The target is a bacterial flavodoxin, with this sequence: MKIGLFYGTTSAATEEVANLIQENLESCEVELFDIYKEPLEKISEFENIIIGCPTWDIGLLQEDWRSKFDELDSIDFSNKKVAYFGCGDQHVYSGTFLDALGTLEEKITAKGGSTIGLWPVDGYSFDYSKAQKDDKFVGLGIDNDNEPELTEERVEAWCKQIESEFA

The starting binder is a nanobody, numbered sequentially along its chain: QVQLVESGGGLVQPGGSLRLSCAASGFTIEDSPMEWVRQAPGKGPEWIAVIYRDGYTFRTDSTKGRFTISRDNAKNTLYLQMTSLKPEDTALYYCAKGIDGSSFLGYPYRGPGTQVTVSS

This is the structural model for those sequences.
């Protein structure tokens, strides 16, 4: 199974999680694209997509995603399954936890994308998230500030889930 | 290797102005998002503003547009221009080098802060 993983990172923290995801999808051919370095048009080459974006400050997109956000309008996501992951701080920014995932999922769904990899909000402590739909986030939340010891097991479990949810 | 040193704080009367400076070393300030955060006594940190690598800025609504972030890339220095200061602006002000999905409190990515005290 061929998967395109597109991520935005400023300090490499999201890149580190992207590498861990690639390692945990052993039966898949996962190709990593840093969107600072690579054109978003590469998304058109994949039916199975993983999107990585940390939430900055009070709910902001990581800056490369912000700069290229409008480029998503020219990409047809019809027949694409899209999984999302991102870093956030559920305590310090509890009113905007993982908002960047919600912002990207909303945009990509409007262009025809099918969201997979919904992740339970159980086990997190936050006030509000744009990424929350009922009892699940639209993607995997990673909190290396408050719960770094959970990162590996969360990624492992989520990767098993999305591997079965992809085509 | 990353060092950030804030200056320009002090005692000021309500309605006054201050410009805070943040001298950066160990990295090129233009190559990283840079932020201002403050912490009042007995309170948690409050994010103020960010300037991104491309020069785009974003700031908290809580200061009602009274504070403006800027930088001088030739001097490797970040600034916070503060106007119409109020007693509730009294806090320790930090500059920070931004980190993906994290609060600015992660050492070593912030300075020791500069105190701003707004009082009659």
């Amino acid at each position: 199974m061929k998967i395109g993983l597109f991520y935005g990172t400023t300090s490499a923290a999201t890149e580190e999680v992207a590498n861990l995801i690639q390692e945990n999808l052993e039966s898949c051919e996962v190709e990593l694209f840093d969107i600072y370095k690579e054109p978003l048009e590469k998304i058109s080459e994949f039916e199975n997509i993983i999107i990585g974006c940390p939430t900055w400050d009070i709910g902001l997109l990581q800056e490369d995603w912000r700069s290229k956000f409008d480029e998503l309008d020219s990409i047809d996501f019809s027949n694409k399954k899209v999984a999302y992951f991102g870093c956030g701080d559920q305590h310090v920014y509890s009113g905007t936890f993982l908002d960047a995932l919600g912002t990207l999922e909303e945009k990509i769904t409007a262009k025809g994308g099918s969201t997979i990899g919904l992740w339970p909000v159980d086990g997190y402590s936050f006030d509000y998230s744009k990424a929350q739909k009922d009892d699940k986030f639209v993607g995997l939340g990673i909190d290396n500030d408050n719960e770094p010891e959970l990162t590996e097991e969360r990624v492992e479990a989520w990767c098993k889930q999305i591997e079965s949810e992809f085509a | 290797q990353v060092q950030l040193v804030e200056s320009g704080g002090g005692l000021v009367q309500p309605g006054g102005s201050l410009r805070l400076s943040c001298a950066a070393s160990g990295f090129t300030i233009e190559d990283s998002p840079m932020e201002w955060v403050r912490q009042a006594p007995g309170k948690g940190p409050e994010w103020i503003a960010v300037i991104y690598r491309d020069g785009y800025t974003f700031r908290t609504d809580s200061t009602k547009g009274r504070f403006t972030i800027s930088r001088d890339n030739a001097k490797n220095t970040l600034y916070l221009q503060m106007t119409s200061l109020k007693p509730e602006d009294t806090a320790l002000y930090y500059c920070a080098k931004g980190i993906d999905g994290s609060s600015f409190l992660g050492y070593p990515y912030r300075g020791p802060g500069t105190q701003v005290t707004v009082s009659s």

Every structure and outcome described here is a model's prediction, and none comes from an experiment.

## Round 1: Alanine at 100

Think of D100→A, in the binder's CDR3 loop, as a downgrade to predicted binding. The aspartate hydrogen-bonds to the target's T9, T14 and W56 and to the backbone of its T10, a cluster of donors well suited to a carboxylate. Alanine's methyl group cannot accept these bonds, which may explain why the variant has no reliable placement on the target.

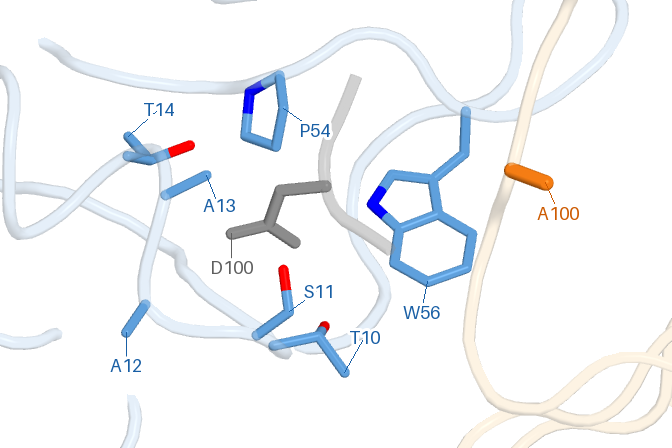
D100→A laid onto the earlier pose, with the old side chain gray, the new one orange, and target residues including T10, T14 and W56 blue. Dashes in these pictures mark polar contacts in a single prediction; only those that persist from model to model count as bonds in the text.

## Round 2: Histidines at 100 and 103

Consider D100→H with S103→H, a pair that worsens modelled binding. Before the change, D100 holds its polar cluster, while the binder's S103 rests against target V92 and bonds through its backbone to target D145. Afterward the pose is uncertain. The rings may be too bulky for these sites, but their separate effects are unknown.

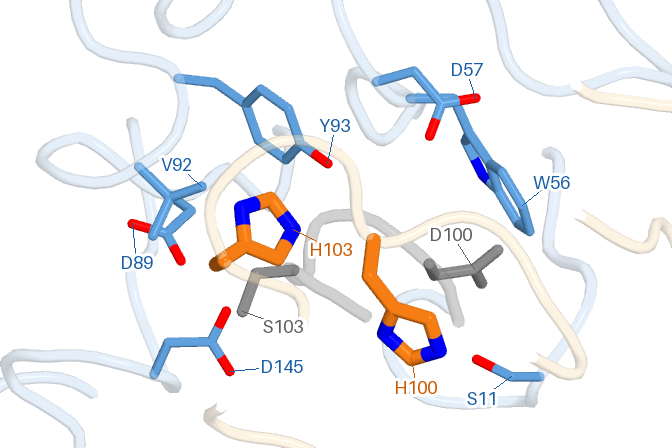
D100→H and S103→H laid onto the earlier pose, near target W56, V92 and D145.

## Round 3: Phenylalanine at 52

Y52→F, in CDR2, appears highly beneficial to predicted binding. Tyrosine lies against only the target's E63, whereas phenylalanine keeps that contact and also reaches the target's W56 and L60. A hydroxyl is costly to bury without a partner, so removing it plausibly lets the ring settle against these hydrophobic side chains. This variant becomes the best design so far.

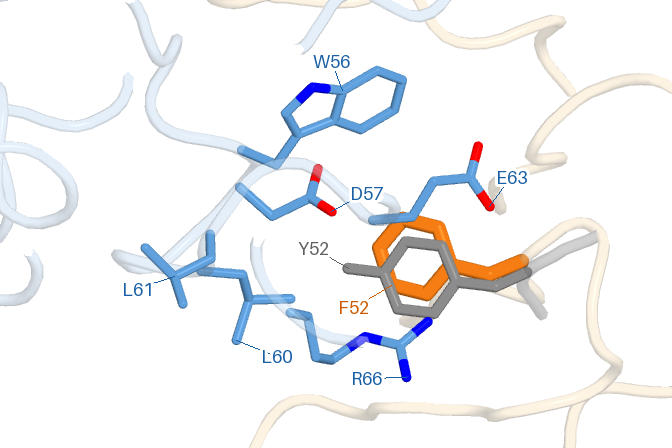
Y52→F among target W56, L60 and E63.

## Round 4: Proline at 98

Think of G98→P, in CDR3, as a major upgrade to computed binding. Glycine only grazes the target's S11 and W56, while proline sits against that tryptophan. Elsewhere, binder S103 gains contact with target Y93, and binder P45 leaves target V92. Proline offers a nonpolar surface and restricts the backbone, so it may both cover the indole and steady the loop. The mutation is carried forward with F52.

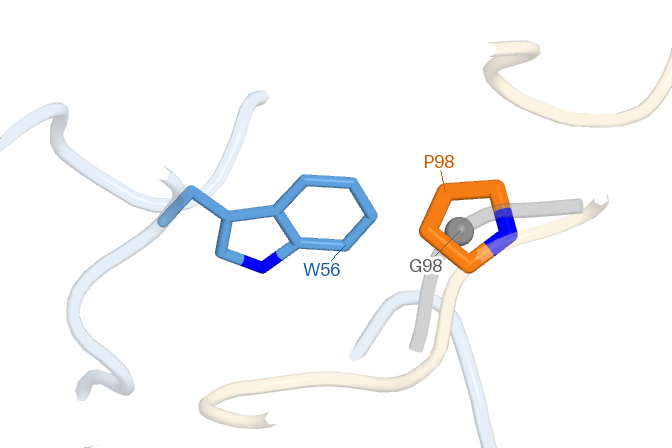
G98→P beside target W56.

## Round 5: Tyrosine at 100

Consider D100→Y, which sharply worsens predicted binding. In the best design so far, the aspartate bonds to the target's T9, T14 and W56 and to its backbone at T10 and S11. With tyrosine, no dependable pose emerges. A large neutral ring is probably a poor substitute for a compact, charged acceptor.

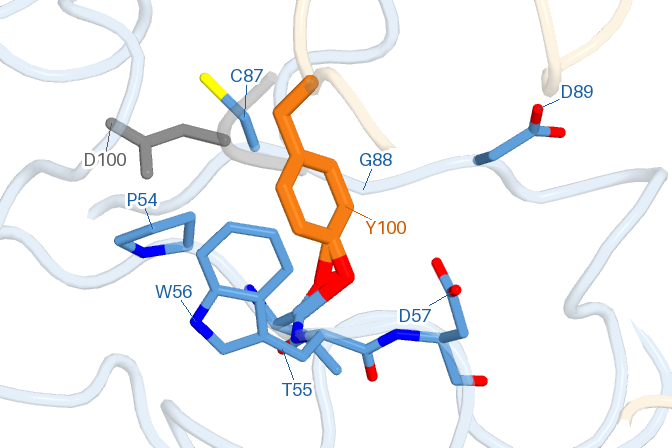
D100→Y with target P54, W56 and D89.

## Round 6: Glutamate at 98

P98→E appears strongly detrimental to modelled binding. Glutamate preserves proline's contact with target W56 and adds a hydrogen bond to it, but brings a negative charge close to target D57. Meanwhile, binder D100 shifts toward the target's A13 and T14 and loses its own bond to W56, and binder F52 parts from target L60. Repulsion and a looser loop likely outweigh the gains.

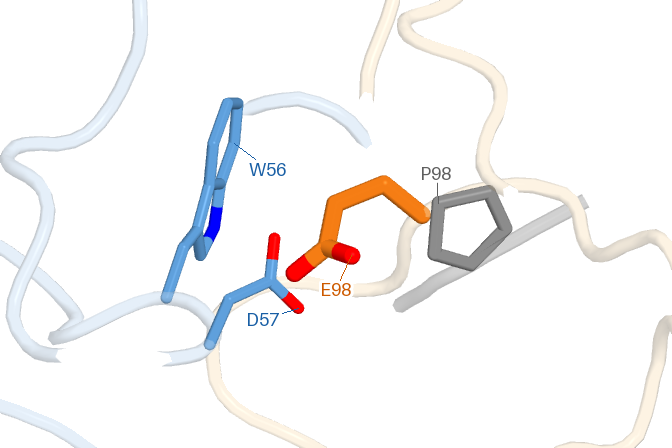
P98→E next to target W56 and D57.

## Round 7: Glycine at 100

Think of D100→G as a severe downgrade to expected binding. Glycine leaves no side chain to bond with the target's T9, T14 and W56, and the binder's position becomes uncertain. Since small and large replacements both fare poorly, the missing carboxylate is a likelier common cause than size.

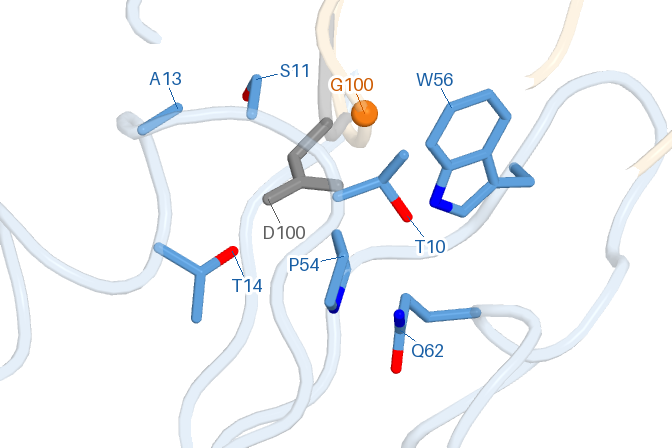
D100→G with target T10, S11, T14 and W56.

## Round 8: Lysine at 50

Consider V50→K, in CDR2, which is predicted to weaken binding greatly. Valine sits at the fringe of the target's D57 and L60. Lysine forms a salt bridge with that aspartate and leans on target W56, but binder F52 loses its packing against target W56 and L60, and binder D100 trades its bond to the tryptophan for one to target S11. The long side chain seems to disrupt contacts worth more than the new charge pair.

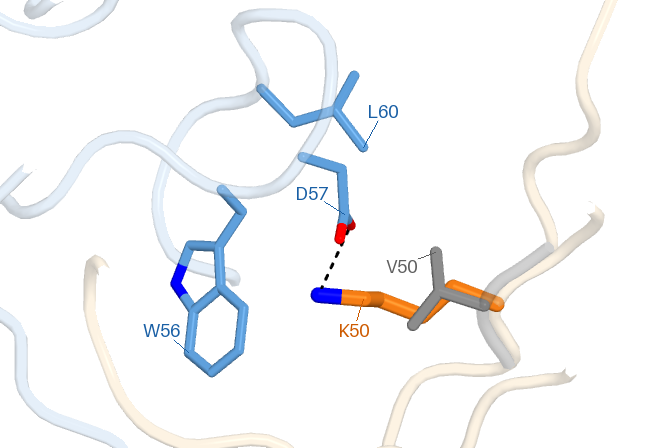
V50→K near target W56, D57 and L60.

## Round 9: Aspartate at 99, glycine at 100

I99→D with D100→G appears very harmful to computed binding. The pair removes the isoleucine that rests on target S11 and moves the carboxylate one place along CDR3, leaving no trustworthy pose. D100→G is already very costly alone, and a neighboring aspartate evidently does not rescue it.

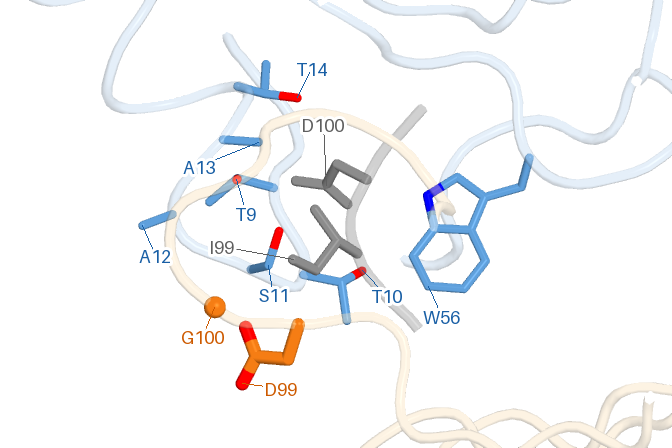
I99→D and D100→G laid onto the earlier pose, near target T9, S11, T14 and W56.

## Round 10: Glutamate at 58

Think of F58→E, in CDR2, as roughly neutral for predicted binding. Phenylalanine touches the target's L60 and R66. Glutamate keeps the leucine contact, presumably through its methylene groups, but forms no salt bridge with the arginine. The ring thus seems dispensable, although the best design so far retains F58.

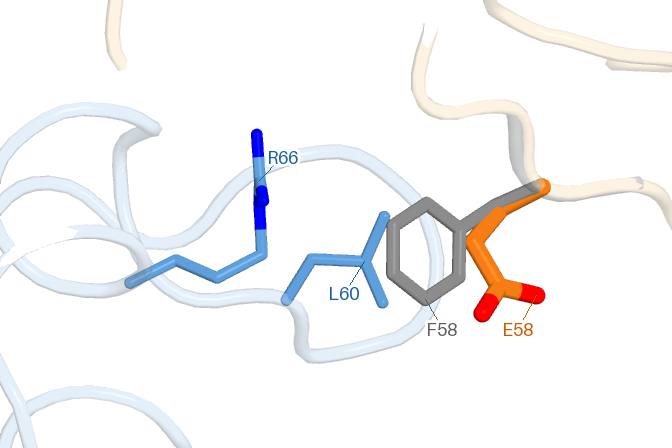
F58→E beside target L60 and R66.

## Round 11: Isoleucines at 54 and 98

Consider D54→I with P98→I, which leaves modelled binding far weaker. The mutations remove both a CDR2 salt bridge to target R66 and the proline lying against target W56, and the variant cannot be placed with confidence. Either loss could matter, and this round does not separate them.

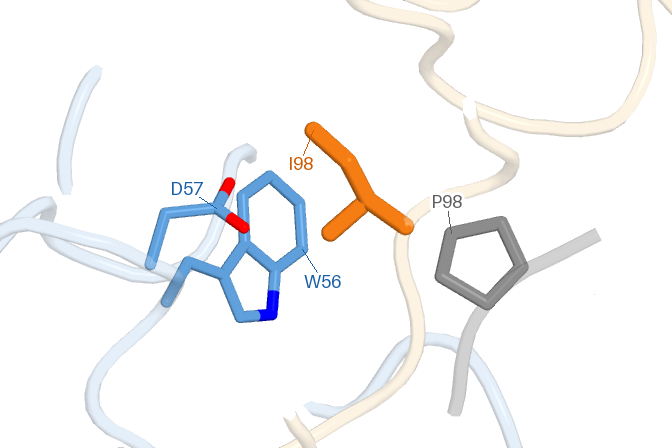
P98→I with target W56 and D57.

## Round 12: Leucine at 99, phenylalanine at 107

The CDR3 pair I99→L and Y107→F appears strongly detrimental to predicted binding. Leucine meets target S11 as isoleucine does, though binder D100 stops packing against that serine. Tyrosine just brushes target D57, and phenylalanine makes no lasting contact. These small differences do not explain so large a drop.

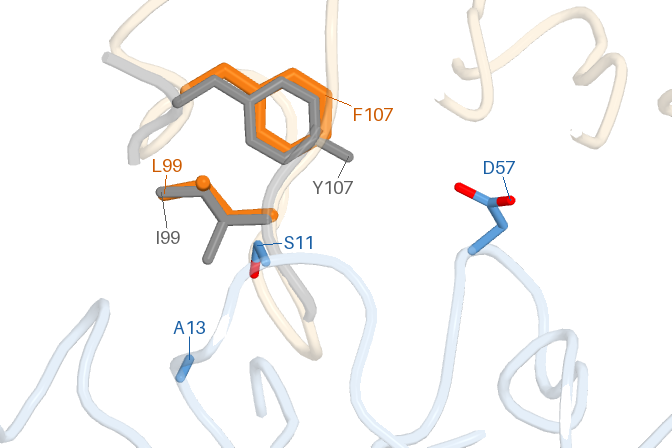
I99→L and Y107→F with target S11, A13 and D57.

## Round 13: Threonine at 35

Think of E35→T, in CDR1, as a steep downgrade to computed binding. Glutamate lies near the like-charged target D57, and threonine, which hardly reaches it, removes that apparent conflict. Yet binder W47 loses contact with target Y93, and binder D100 loses its packing on target S11 and its bond to that residue's backbone. E35 may support the shape of the binding surface indirectly.

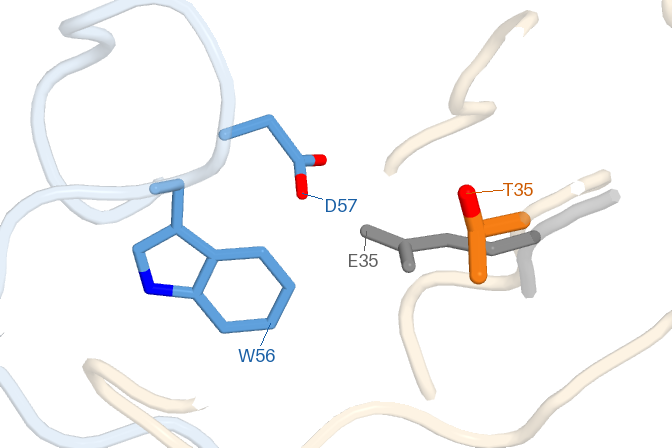
E35→T near target W56 and D57.

## Round 14: Alanine at 33, serine at 106

Consider P33→A with G106→S, a pair that improves predicted binding. In CDR1, alanine keeps proline's contact with target W56 and gives up target T10. In CDR3, where glycine only skims target D145, serine packs against it and forms a hydrogen bond. Binder D100 also gains a bond to the backbone of target T14. A hydroxyl facing a carboxylate is a plausible source of the gain, but neither mutation is tested alone. Both join the best design so far.

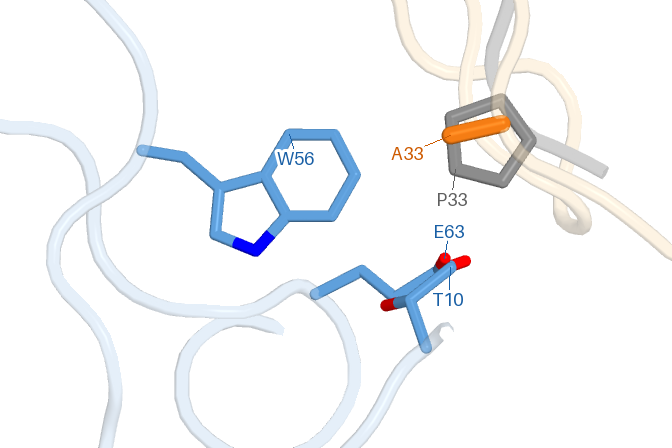
P33→A with target T10, W56 and E63.

## Round 15: Histidine at 50, tyrosine at 101

V50→H with G101→Y appears severely damaging to modelled binding. Valine lies at the edge of the target's W56, D57 and L60, while glycine makes a backbone-to-backbone hydrogen bond with target D89. With both replaced by rings, the pose is unresolved. Crowding at either site could be responsible.

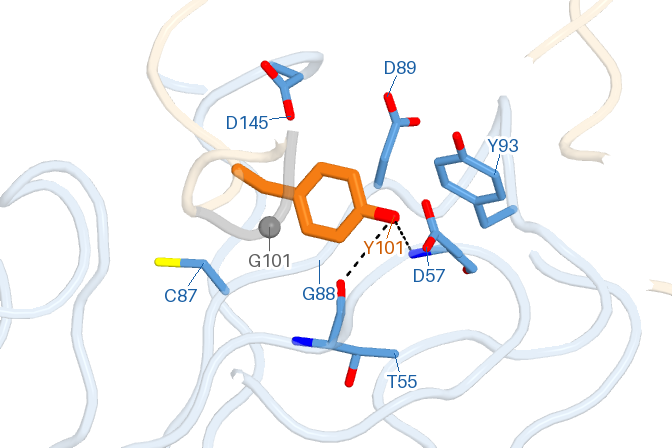
G101→Y among target G88, D89, Y93 and D145.

## Round 16: Arginine at 107

Think of Y107→R as a large downgrade to predicted binding. Tyrosine has only a glancing contact with target D57, and arginine finds no stable partner despite its opposite charge. Contacts shift elsewhere: binder F52 exchanges target L60 for R66, binder F58 loses target R66, and the binder's R53 and I99 gain target Y36 and S11, respectively. The effect seems indirect, and the contacts leave its cause unclear.

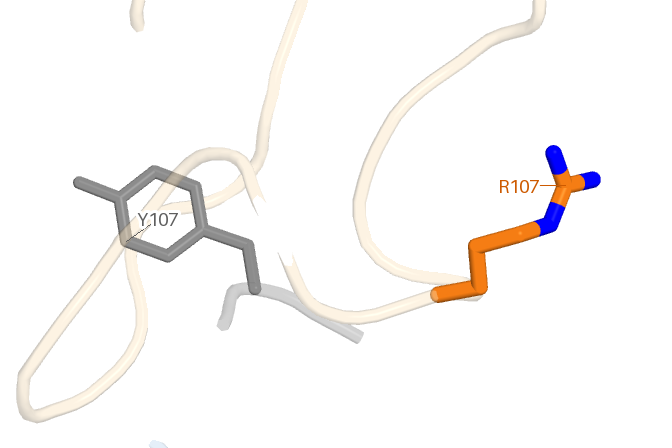
Y107→R with the old binder laid onto the new pose and no target residue close enough to be drawn.

## What this flavodoxin wants from a binder

The best design overall comes from round 14 and carries P33→A, Y52→F, G98→P and G106→S. It is predicted to bind far better than the start, with a confidently modelled interface.

Its sequence is: QVQLVESGGGLVQPGGSLRLSCAASGFTIEDSAMEWVRQAPGKGPEWIAVIFRDGYTFRTDSTKGRFTISRDNAKNTLYLQMTSLKPEDTALYYCAKPIDGSSFLSYPYRGPGTQVTVSS

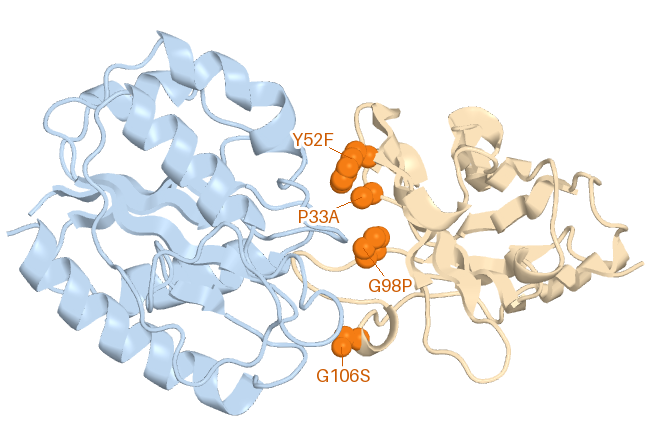
The final complex, with the target pale blue, the binder pale orange and the side chains that differ from the start as orange spheres.

The predictions most consistently favor aspartate at binder position 100, where it accepts hydrogen bonds from the target's T9 to T14 segment and W56. Around the target's W56 and L60 they favor nonpolar packing, supplied by phenylalanine at 52 and proline at 98, with alanine accommodated at 33. Facing the target's acidic D89 and D145, the preferred design uses small residues that can hydrogen-bond: glycine at 101, through its backbone, and serines at 102, 103 and 106.

The binder's R53 pairs with target E63 and D64, its D54 pairs with target R66, and its W47 lies against target D57 and I58, though no round isolates their worth. Position 58 tolerates either phenylalanine or glutamate.

The predictions argue against removing or moving the carboxylate at 100, placing an acid at 98, or putting lysine in place of the small valine at 50. They also favor keeping the binder's E35 and Y107, whose direct contacts understate their value. On this surface, a new salt bridge or hydrogen bond seems a poor bargain when it disturbs the existing fit around the target's W56.